# Mutating a minibinder against a Sphingomonas lacunae peptidase M15A domain

The target was the peptidase M15A C-terminal domain-containing protein from Sphingomonas lacunae.

Target sequence: MKLVKEEAIPAVGRVEVASAFRLEALNACSKGASNSRHLTFAALDLIPLDQPDTVTSFTKLCARWRQAGARSKWGLGAYYDPAKPQHNQVARFHVDGTGWRTWGFSYGRASSGCNSL

Starting minibinder: SKLRRLRRLARRQRRNIEKLARGEISDGEFERRFERVMRGVVDIDPQEVQAFGDLPTLLYLIEQETDPALKQAYISAFLQEFERGMAEALAAA

A model of the two together, with the target as the first chain:
């Protein structure tokens, strides 16, 4: 995935792929070739390997994500909650290329770890 | 119990997905309801969110899609992935 190579790795160094999500679905064909496309996306859950702790990982990821801006189309799942340290044992983050946005544990903008970093 | 709470959240979200597919609620209302369901899941066990990792991507695709047939296909994919993730969460409980 291009975003991993161009954004995530520059931000936090090496990463382990914890999960890979791919969706391929065949659209029902309609008259006209443009409606015969597969529905596809790719998304990854990643864990930084080179950072000392989760707060450092998410600080760097969030800073890079802010710099990347809307043209990057970088969707960032920042699963970090400073109010619940027990949730922050692993710096798992999510990457997709569908649009520049961020979320956290509740899958909405308000829960993004980037809000506090 | 943890299982009963998860099953209740699963039923609630299935109904939300069905309403979205029938056009009975807007994309924005669906997103608000999904966030409430996921807050409930996280309150039970934050590790369970890992089972639903592709749903934020699918939600965004639903919201951006203007072709009704493709939008319905994304909603169907959302349901499939939600059921897969919930089955995984229930098995772990």
């Amino acid at each position: 995935m291009k975003l991993v190579k161009e954004e995530a790795i520059p931000a936090v160094g090496r990463v382990e792929v914890a999960s890979a999500f791919r969706l391929e679905a065949l659209n029902a064909c309609s008259k006209g070739a443009s409606n015969s496309r597969h529905l596809t996306f790719a998304a990854l859950d990643l864990i930084p390997l080179d950072q000392p702790d989760t707060v450092t990982s998410f600080t760097k990821l969030c800073a890079r994500w802010r710099q990347a801006g809307a043209r990057s189309k970088w969707g960032l799942g920042a699963y970090y909650d400073p109010a619940k340290p027990q949730h922050n044992q692993v710096a798992r983050f999510h990457v997709d290329g569908t649009g520049w946005r961020t979320w956290g544990f509740s899958y909405g903008r308000a829960s993004s770890g980037c809000n506090s970093l | 119990s943890k299982l009963r709470r998860l099953r209740r959240l699963a039923r609630r979200q299935r109904r939300n997905i069905e309403k979205l597919a029938r056009g009975e609620i807007s994309d924005g209302e669906f997103e608000r309801r999904f966030e409430r369901v996921m807050r409930g899941v996280v309150d039970i066990d934050p590790q369970e969110v890992q089972a639903f990792g592709d749903l934020p991507t699918l939600l965004y695709l639903i919201e951006q899609e203007t072709d009704p047939a493709l939008k319905q296909a994304y909603i169907s994919a959302f349901l499939q992935e939600f059921e897969r993730g919930m089955a995984e969460a229930l098995a772990a409980a």

Every structure and every effect on binding described here came from a prediction model, so they are informed guesses and not measurements.

Step 1. The P56->F variant of the binder was predicted to lose a great deal of affinity. In the starting design, P56 sat in helix 3, nestled against the target's W103 and Y107, with a backbone hydrogen bond to the target's R101. With phenylalanine there, the model could not place the binder with any confidence. A compact proline ring can lie snugly against aromatic side chains, and the much larger phenylalanine may not have fitted the same space. The starting design remained the template, meaning the best design so far and the one on which the next mutation was made.

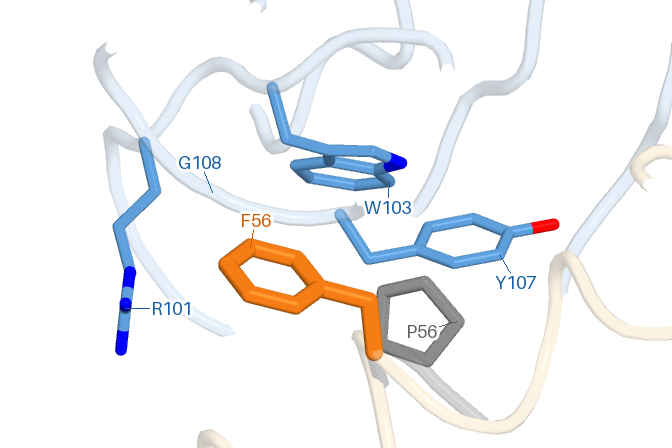
P56->F, with the old side chain in gray, the new one in orange and the target's R101, W103, Y107 and G108 in blue. Throughout, dashed lines are the polar contacts of just the one model drawn; the description keeps to bonds found in a majority of the models.

Step 2. With V42->Y included, the binder was expected to outbind the template. The valine, in helix 2, had touched only the target's F105. Tyrosine kept that contact, reached further to the target's K84 and H87, and formed a hydrogen bond with its D81. This patch mixes aromatic and charged residues, which probably suited a side chain with both a broad ring and a polar tip. The variant became the new template.

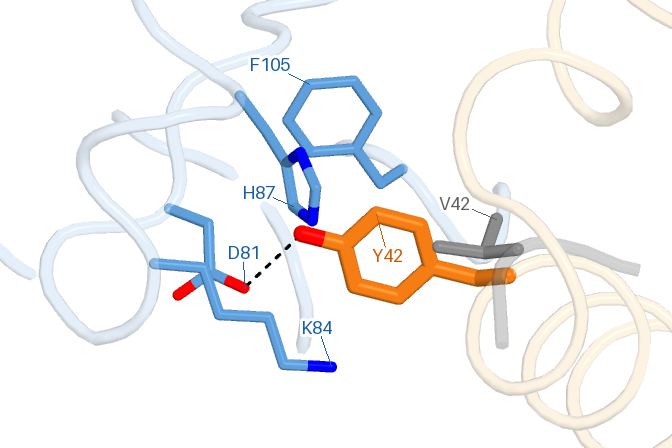
V42->Y beside the target's D81, K84, H87 and F105.

Step 3. The P46->L change seemed to do little for predicted binding. The proline, in helix 3, had rested against the target's H87, whereas leucine only grazed it. The binder's neighboring D45 picked up hydrogen bonds to the target's Q86 and H87, while the backbone hydrogen bond from the binder's G53 to the target's Y107 disappeared. The gains and losses may have roughly cancelled, and the template kept its proline.

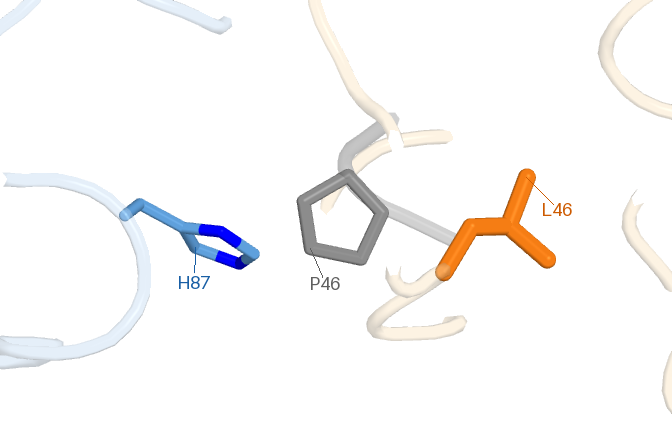
P46->L next to the target's H87.

Step 4. F34->R was expected to weaken the complex severely. F34, in helix 2, had lain against the target's Y107, a tyrosine that the binder's M38, V49, F52 and P56 also touched in the starting design. The arginine variant gave no reliable model of the complex, so there were no new contacts to inspect. A likely explanation is that a charged, flexible side chain disrupted the hydrophobic cluster around that tyrosine, and perhaps the binder's own core too. The mutation was dropped.

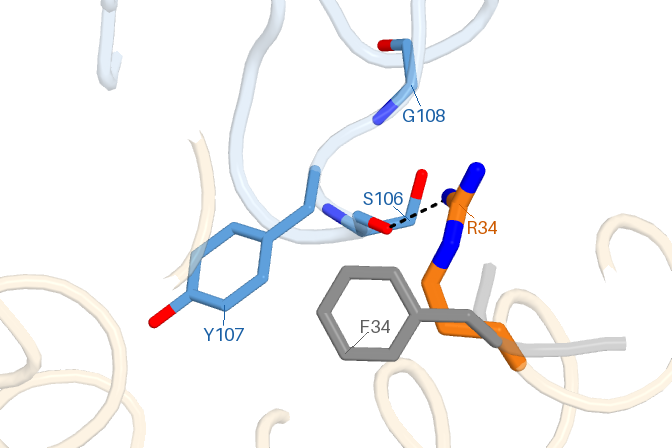
F34->R near the target's S106, Y107 and G108.

Step 5. When P46->V was introduced into the template, predicted binding held about steady. Unlike proline, valine made no lasting contact with the target. As in step 3, the binder's D45 gained hydrogen bonds to the target's Q86 and H87, and its G53 lost the one to the target's Y107. The binder's Y42 also gained a backbone hydrogen bond to the target's K84, but its D43 lost a salt bridge to that lysine and its E35 came away from the target's S106. Together, the two substitutions at position 46 suggested that the proline's contact with H87 was replaceable. The template was unchanged.

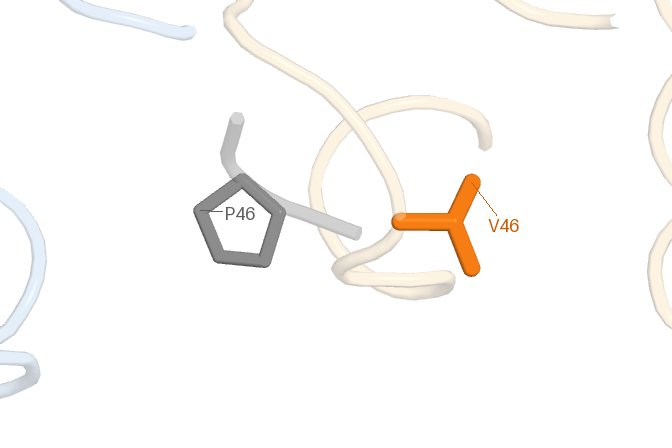
P46->V, with the old binder laid onto the new pose and no target residue close enough to be drawn.

Step 6. The D54->I variant was predicted to gain affinity. In the template, this helix 3 aspartate had pressed against the target's F21, and isoleucine lay against both F21 and the target's F41. A carboxylate gives up favorable interactions with water when it is held against a phenyl ring, and gets little in return. Removing that cost and offering a nonpolar surface plausibly accounted for the improvement. D54->I joined V42->Y in the template.

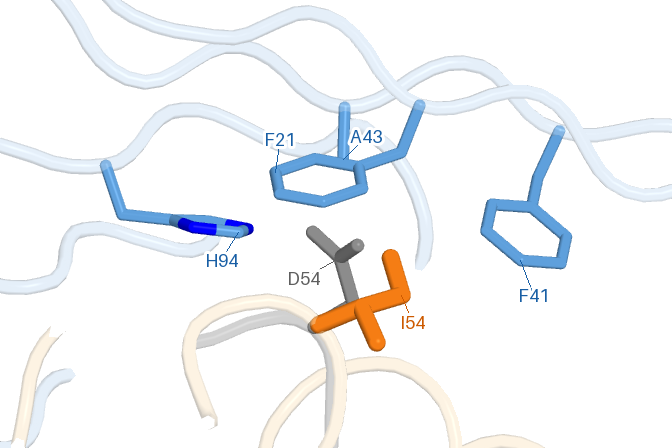
D54->I among the target's F21, F41, A43 and H94.

Step 7. With G53->D in place, the binder was expected to track the template closely. The glycine, in helix 3, had made backbone hydrogen bonds to the target's H94 and Y107. Aspartate retained only the one to Y107 and came up against the target's D45, putting like charges close together. Elsewhere, the binder's E81 gained a contact with the target's F21. The repulsion and the lost hydrogen bond looked unfavorable, and the contacts did not fully explain why the model tolerated them. Glycine stayed.

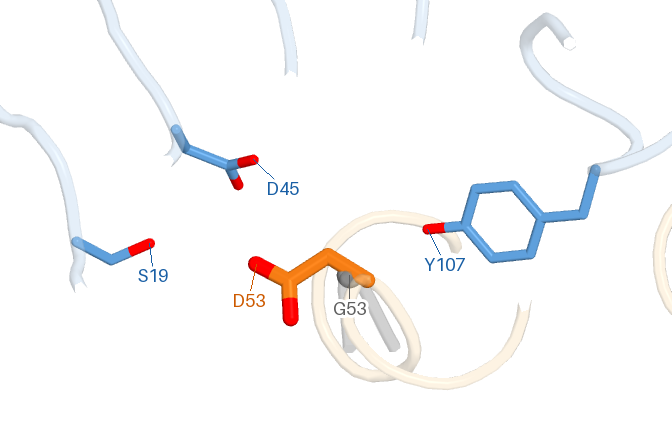
G53->D with the target's S19, D45 and Y107.

Step 8. The Y42->N change seemed to hurt predicted binding. In the current template, the tyrosine was hydrogen bonded to the target's D81 and H87 and also leaned on its K84 and F105. Asparagine lost those hydrogen bonds and merely brushed K84, H87 and F105. Since valine had also fared worse than tyrosine, neither a small nonpolar group nor a small polar one appeared to be enough. The position probably needed the reach and surface of the ring, and tyrosine was retained.

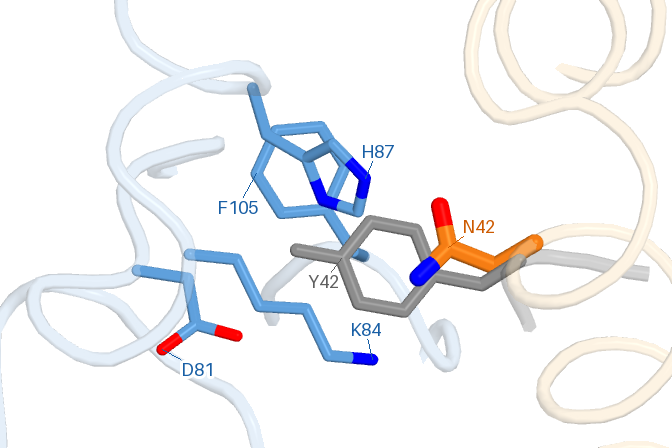
Y42->N facing the target's D81, K84, H87 and F105.

Step 9. Q50->F was expected to strengthen the complex. In the template, this helix 3 glutamine had contacted only the target's R92. Phenylalanine stayed against R92 and added the target's Y79 and F105, while the binder's T57 gained a contact with the target's T98. A phenyl ring can pair with other aromatic rings and lie favorably against an arginine's positive charge, so it likely matched this site better than an amide did. The template now carried V42->Y/Q50->F/D54->I.

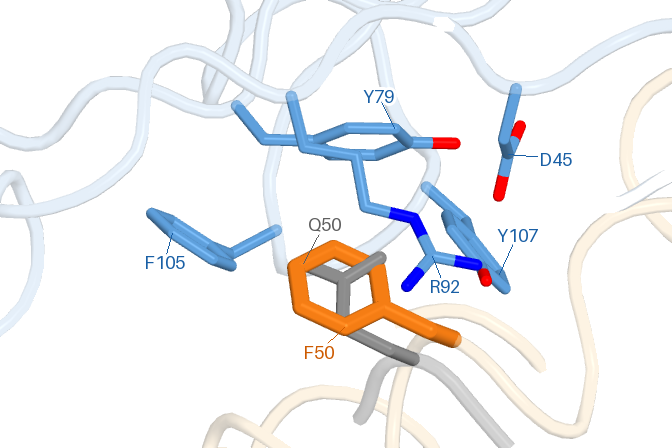
Q50->F among the target's D45, Y79, R92, F105 and Y107.

Step 10. When I54->T was introduced, predicted binding stayed about level. Isoleucine had been touching the target's F21 and L23 in this template, and threonine touched F21 and F41. The binder's G53 lost its backbone hydrogen bonds to the target's H94 and Y107, and its T57 lost a close contact with the target's D96, all without a clear penalty. Threonine is branched like isoleucine but smaller and more polar. This hinted that the benefit in step 6 came more from replacing the charge with a neutral, branched side chain than from being strongly hydrophobic. Isoleucine remained in the template.

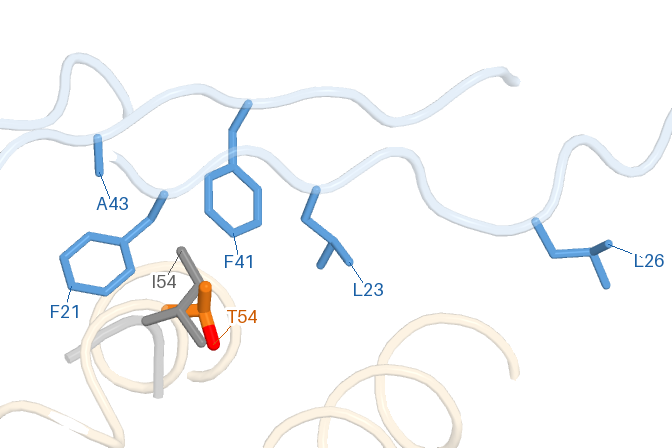
I54->T near the target's F21, L23, L26, F41 and A43.

Step 11. The E65->D variant was predicted to lose affinity sharply. E65 sat in a binder loop and had no persistent contact with the target, yet with aspartate the model no longer settled on a trustworthy binding arrangement. The interface contacts did not explain this. The mutation kept the charge and shortened the side chain by a single carbon, so an effect on the loop between helices 3 and 4 was possible, though only a guess. The glutamate was kept.

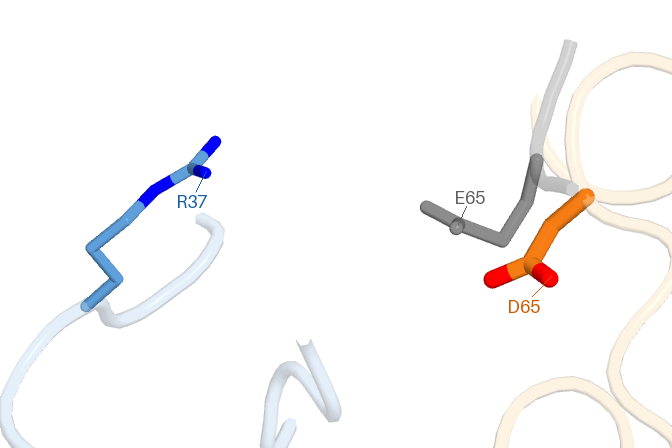
E65->D in the vicinity of the target's R37.

Step 12. With A73->G included, the binder was expected to perform much like the template. Neither the alanine nor the glycine at this helix 4 position engaged the target consistently. Glycine usually makes a helix less stable, but any such cost did not show in the predicted binding. The mutation was not carried forward.

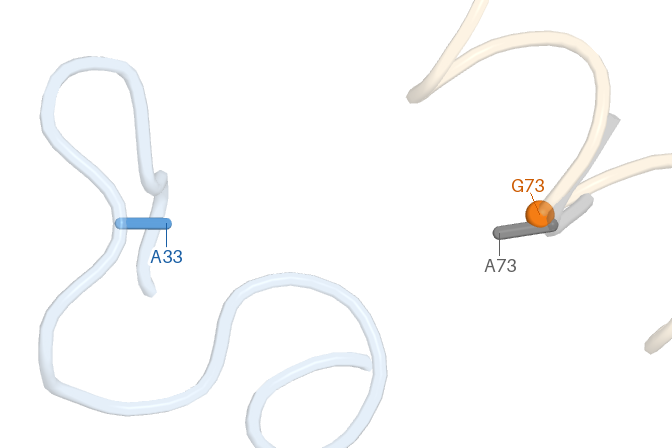
A73->G near the target's A33.

Step 13. The L61->V change seemed to make little difference to predicted binding. The leucine, in helix 3, had met the target's L39, while the shorter valine lost that contact and only skimmed the target's T98. The pairing of the two leucines therefore appeared to contribute little, perhaps because the binder's Y74 also covered L39 in the template. Leucine stayed.

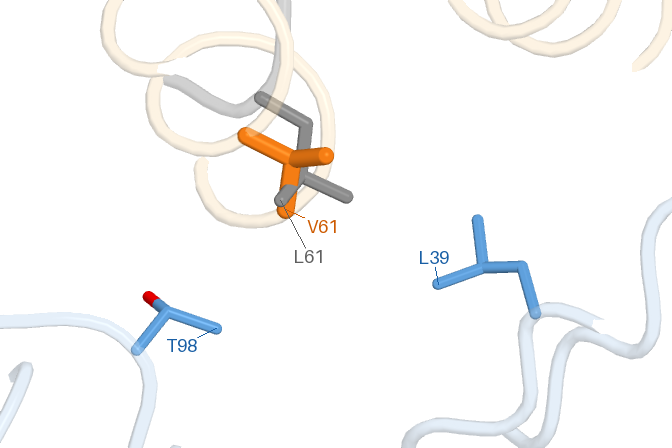
L61->V with the target's L39 and T98.

Step 14. E35->T was expected to leave the complex about as strong as before. The glutamate, in helix 2, had lain along the target's S106 and G108, and threonine made only glancing contact with the target's S106, Y107 and G108. The glutamate had formed no salt bridge with the target, which may be why its charge and length could be spared. The template was left as it was.

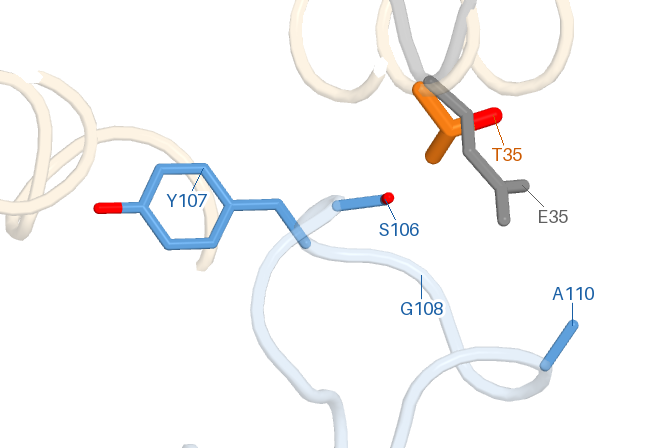
E35->T alongside the target's S106, Y107, G108 and A110.

Step 15. When R39->S was introduced, predicted binding declined steeply. The arginine, in helix 2, had made only faint contact with the target's S106, and serine had no stable contact at all. The larger changes were elsewhere: the binder's Y42 lost its hydrogen bond to the target's H87, P56 lost its backbone hydrogen bond to the target's R101, and Y60 separated from the target's G99. The arginine's own contact was too slight to explain the result. It may have helped hold the binder's helices in the arrangement that the interface needed, and it was retained.

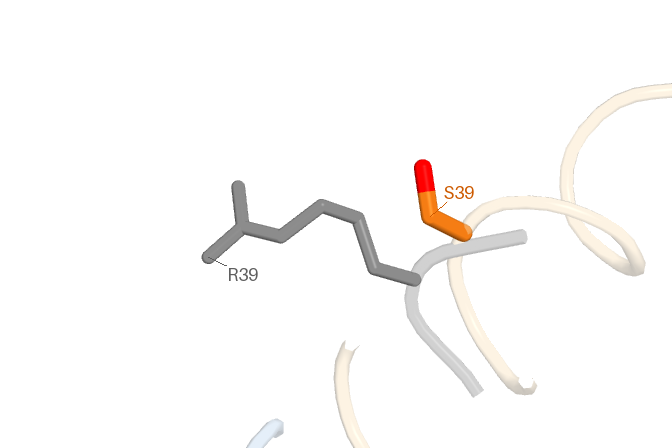
R39->S, shown by laying the old binder onto the new pose, with no target residue near enough to be drawn.

Step 16. The Y60->D variant was predicted to keep roughly the same affinity. The tyrosine, in helix 3, had spread across the target's T98, G99 and R101. Aspartate gave up G99 but stayed against the other residues, forming a hydrogen bond with T98 and a salt bridge with R101. The binder's Q64 gained a hydrogen bond to the backbone of the target's T98, while its T57 lost contact with that residue. The new polar interactions seemed to compensate for the missing ring, and the template kept its tyrosine.

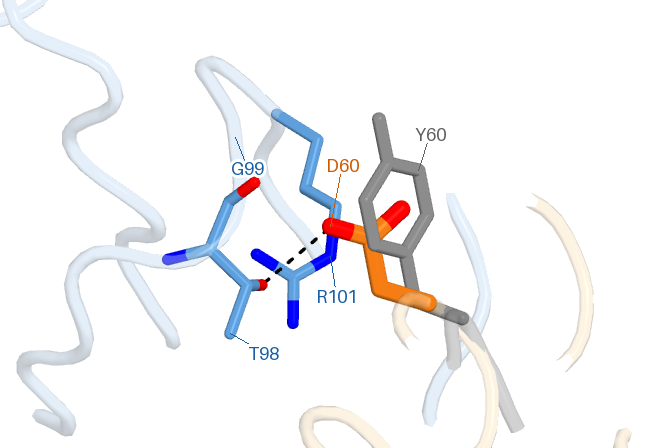
Y60->D against the target's T98, G99 and R101.

The best design overall was the starting minibinder with V42->Y/Q50->F/D54->I. It was predicted to bind far better than the start, and its interface was modelled with confidence.

Final minibinder: SKLRRLRRLARRQRRNIEKLARGEISDGEFERRFERVMRGVYDIDPQEVFAFGILPTLLYLIEQETDPALKQAYISAFLQEFERGMAEALAAA

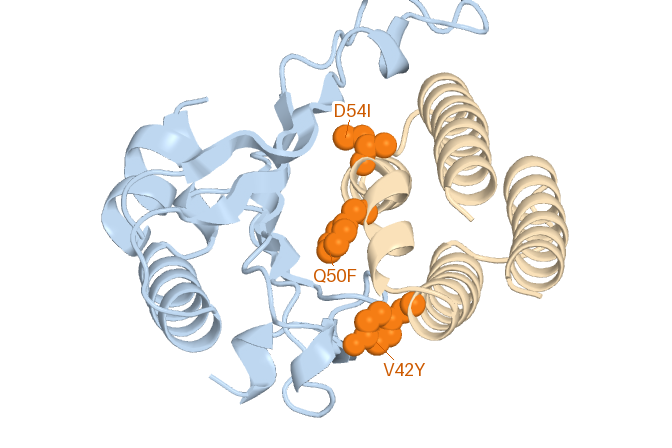
The whole final complex, with the target in pale blue, the binder in pale orange and the side chains that differ from the start as orange spheres.

For this target, the predictions favored a binder that kept a hydrophobic cluster around the target's Y107 and extended its aromatic contacts around F105. The binder's F34, M38, V49, F52 and P56 formed that cluster, and of these the two that were tested, F34 and P56, did not tolerate arginine and phenylalanine, respectively. Position 42 did best with tyrosine, whose ring reached the target's F105 while the residue hydrogen bonded to D81 and H87. Position 50 favored phenylalanine against the target's Y79, R92 and F105. Position 54 favored an uncharged, branched side chain, isoleucine or threonine, against the target's F21.

The models were more permissive at binder positions 35, 46, 53, 60, 61 and 73, where the substitutions tried changed little, and either a ring or an acid served at position 60 beside the target's R101. They argued against a charge at position 34, a bulky ring at 56, a short side chain at 42 and an acid at 54. They also favored leaving the binder's R39 and E65 alone, even though neither made much direct contact with the target.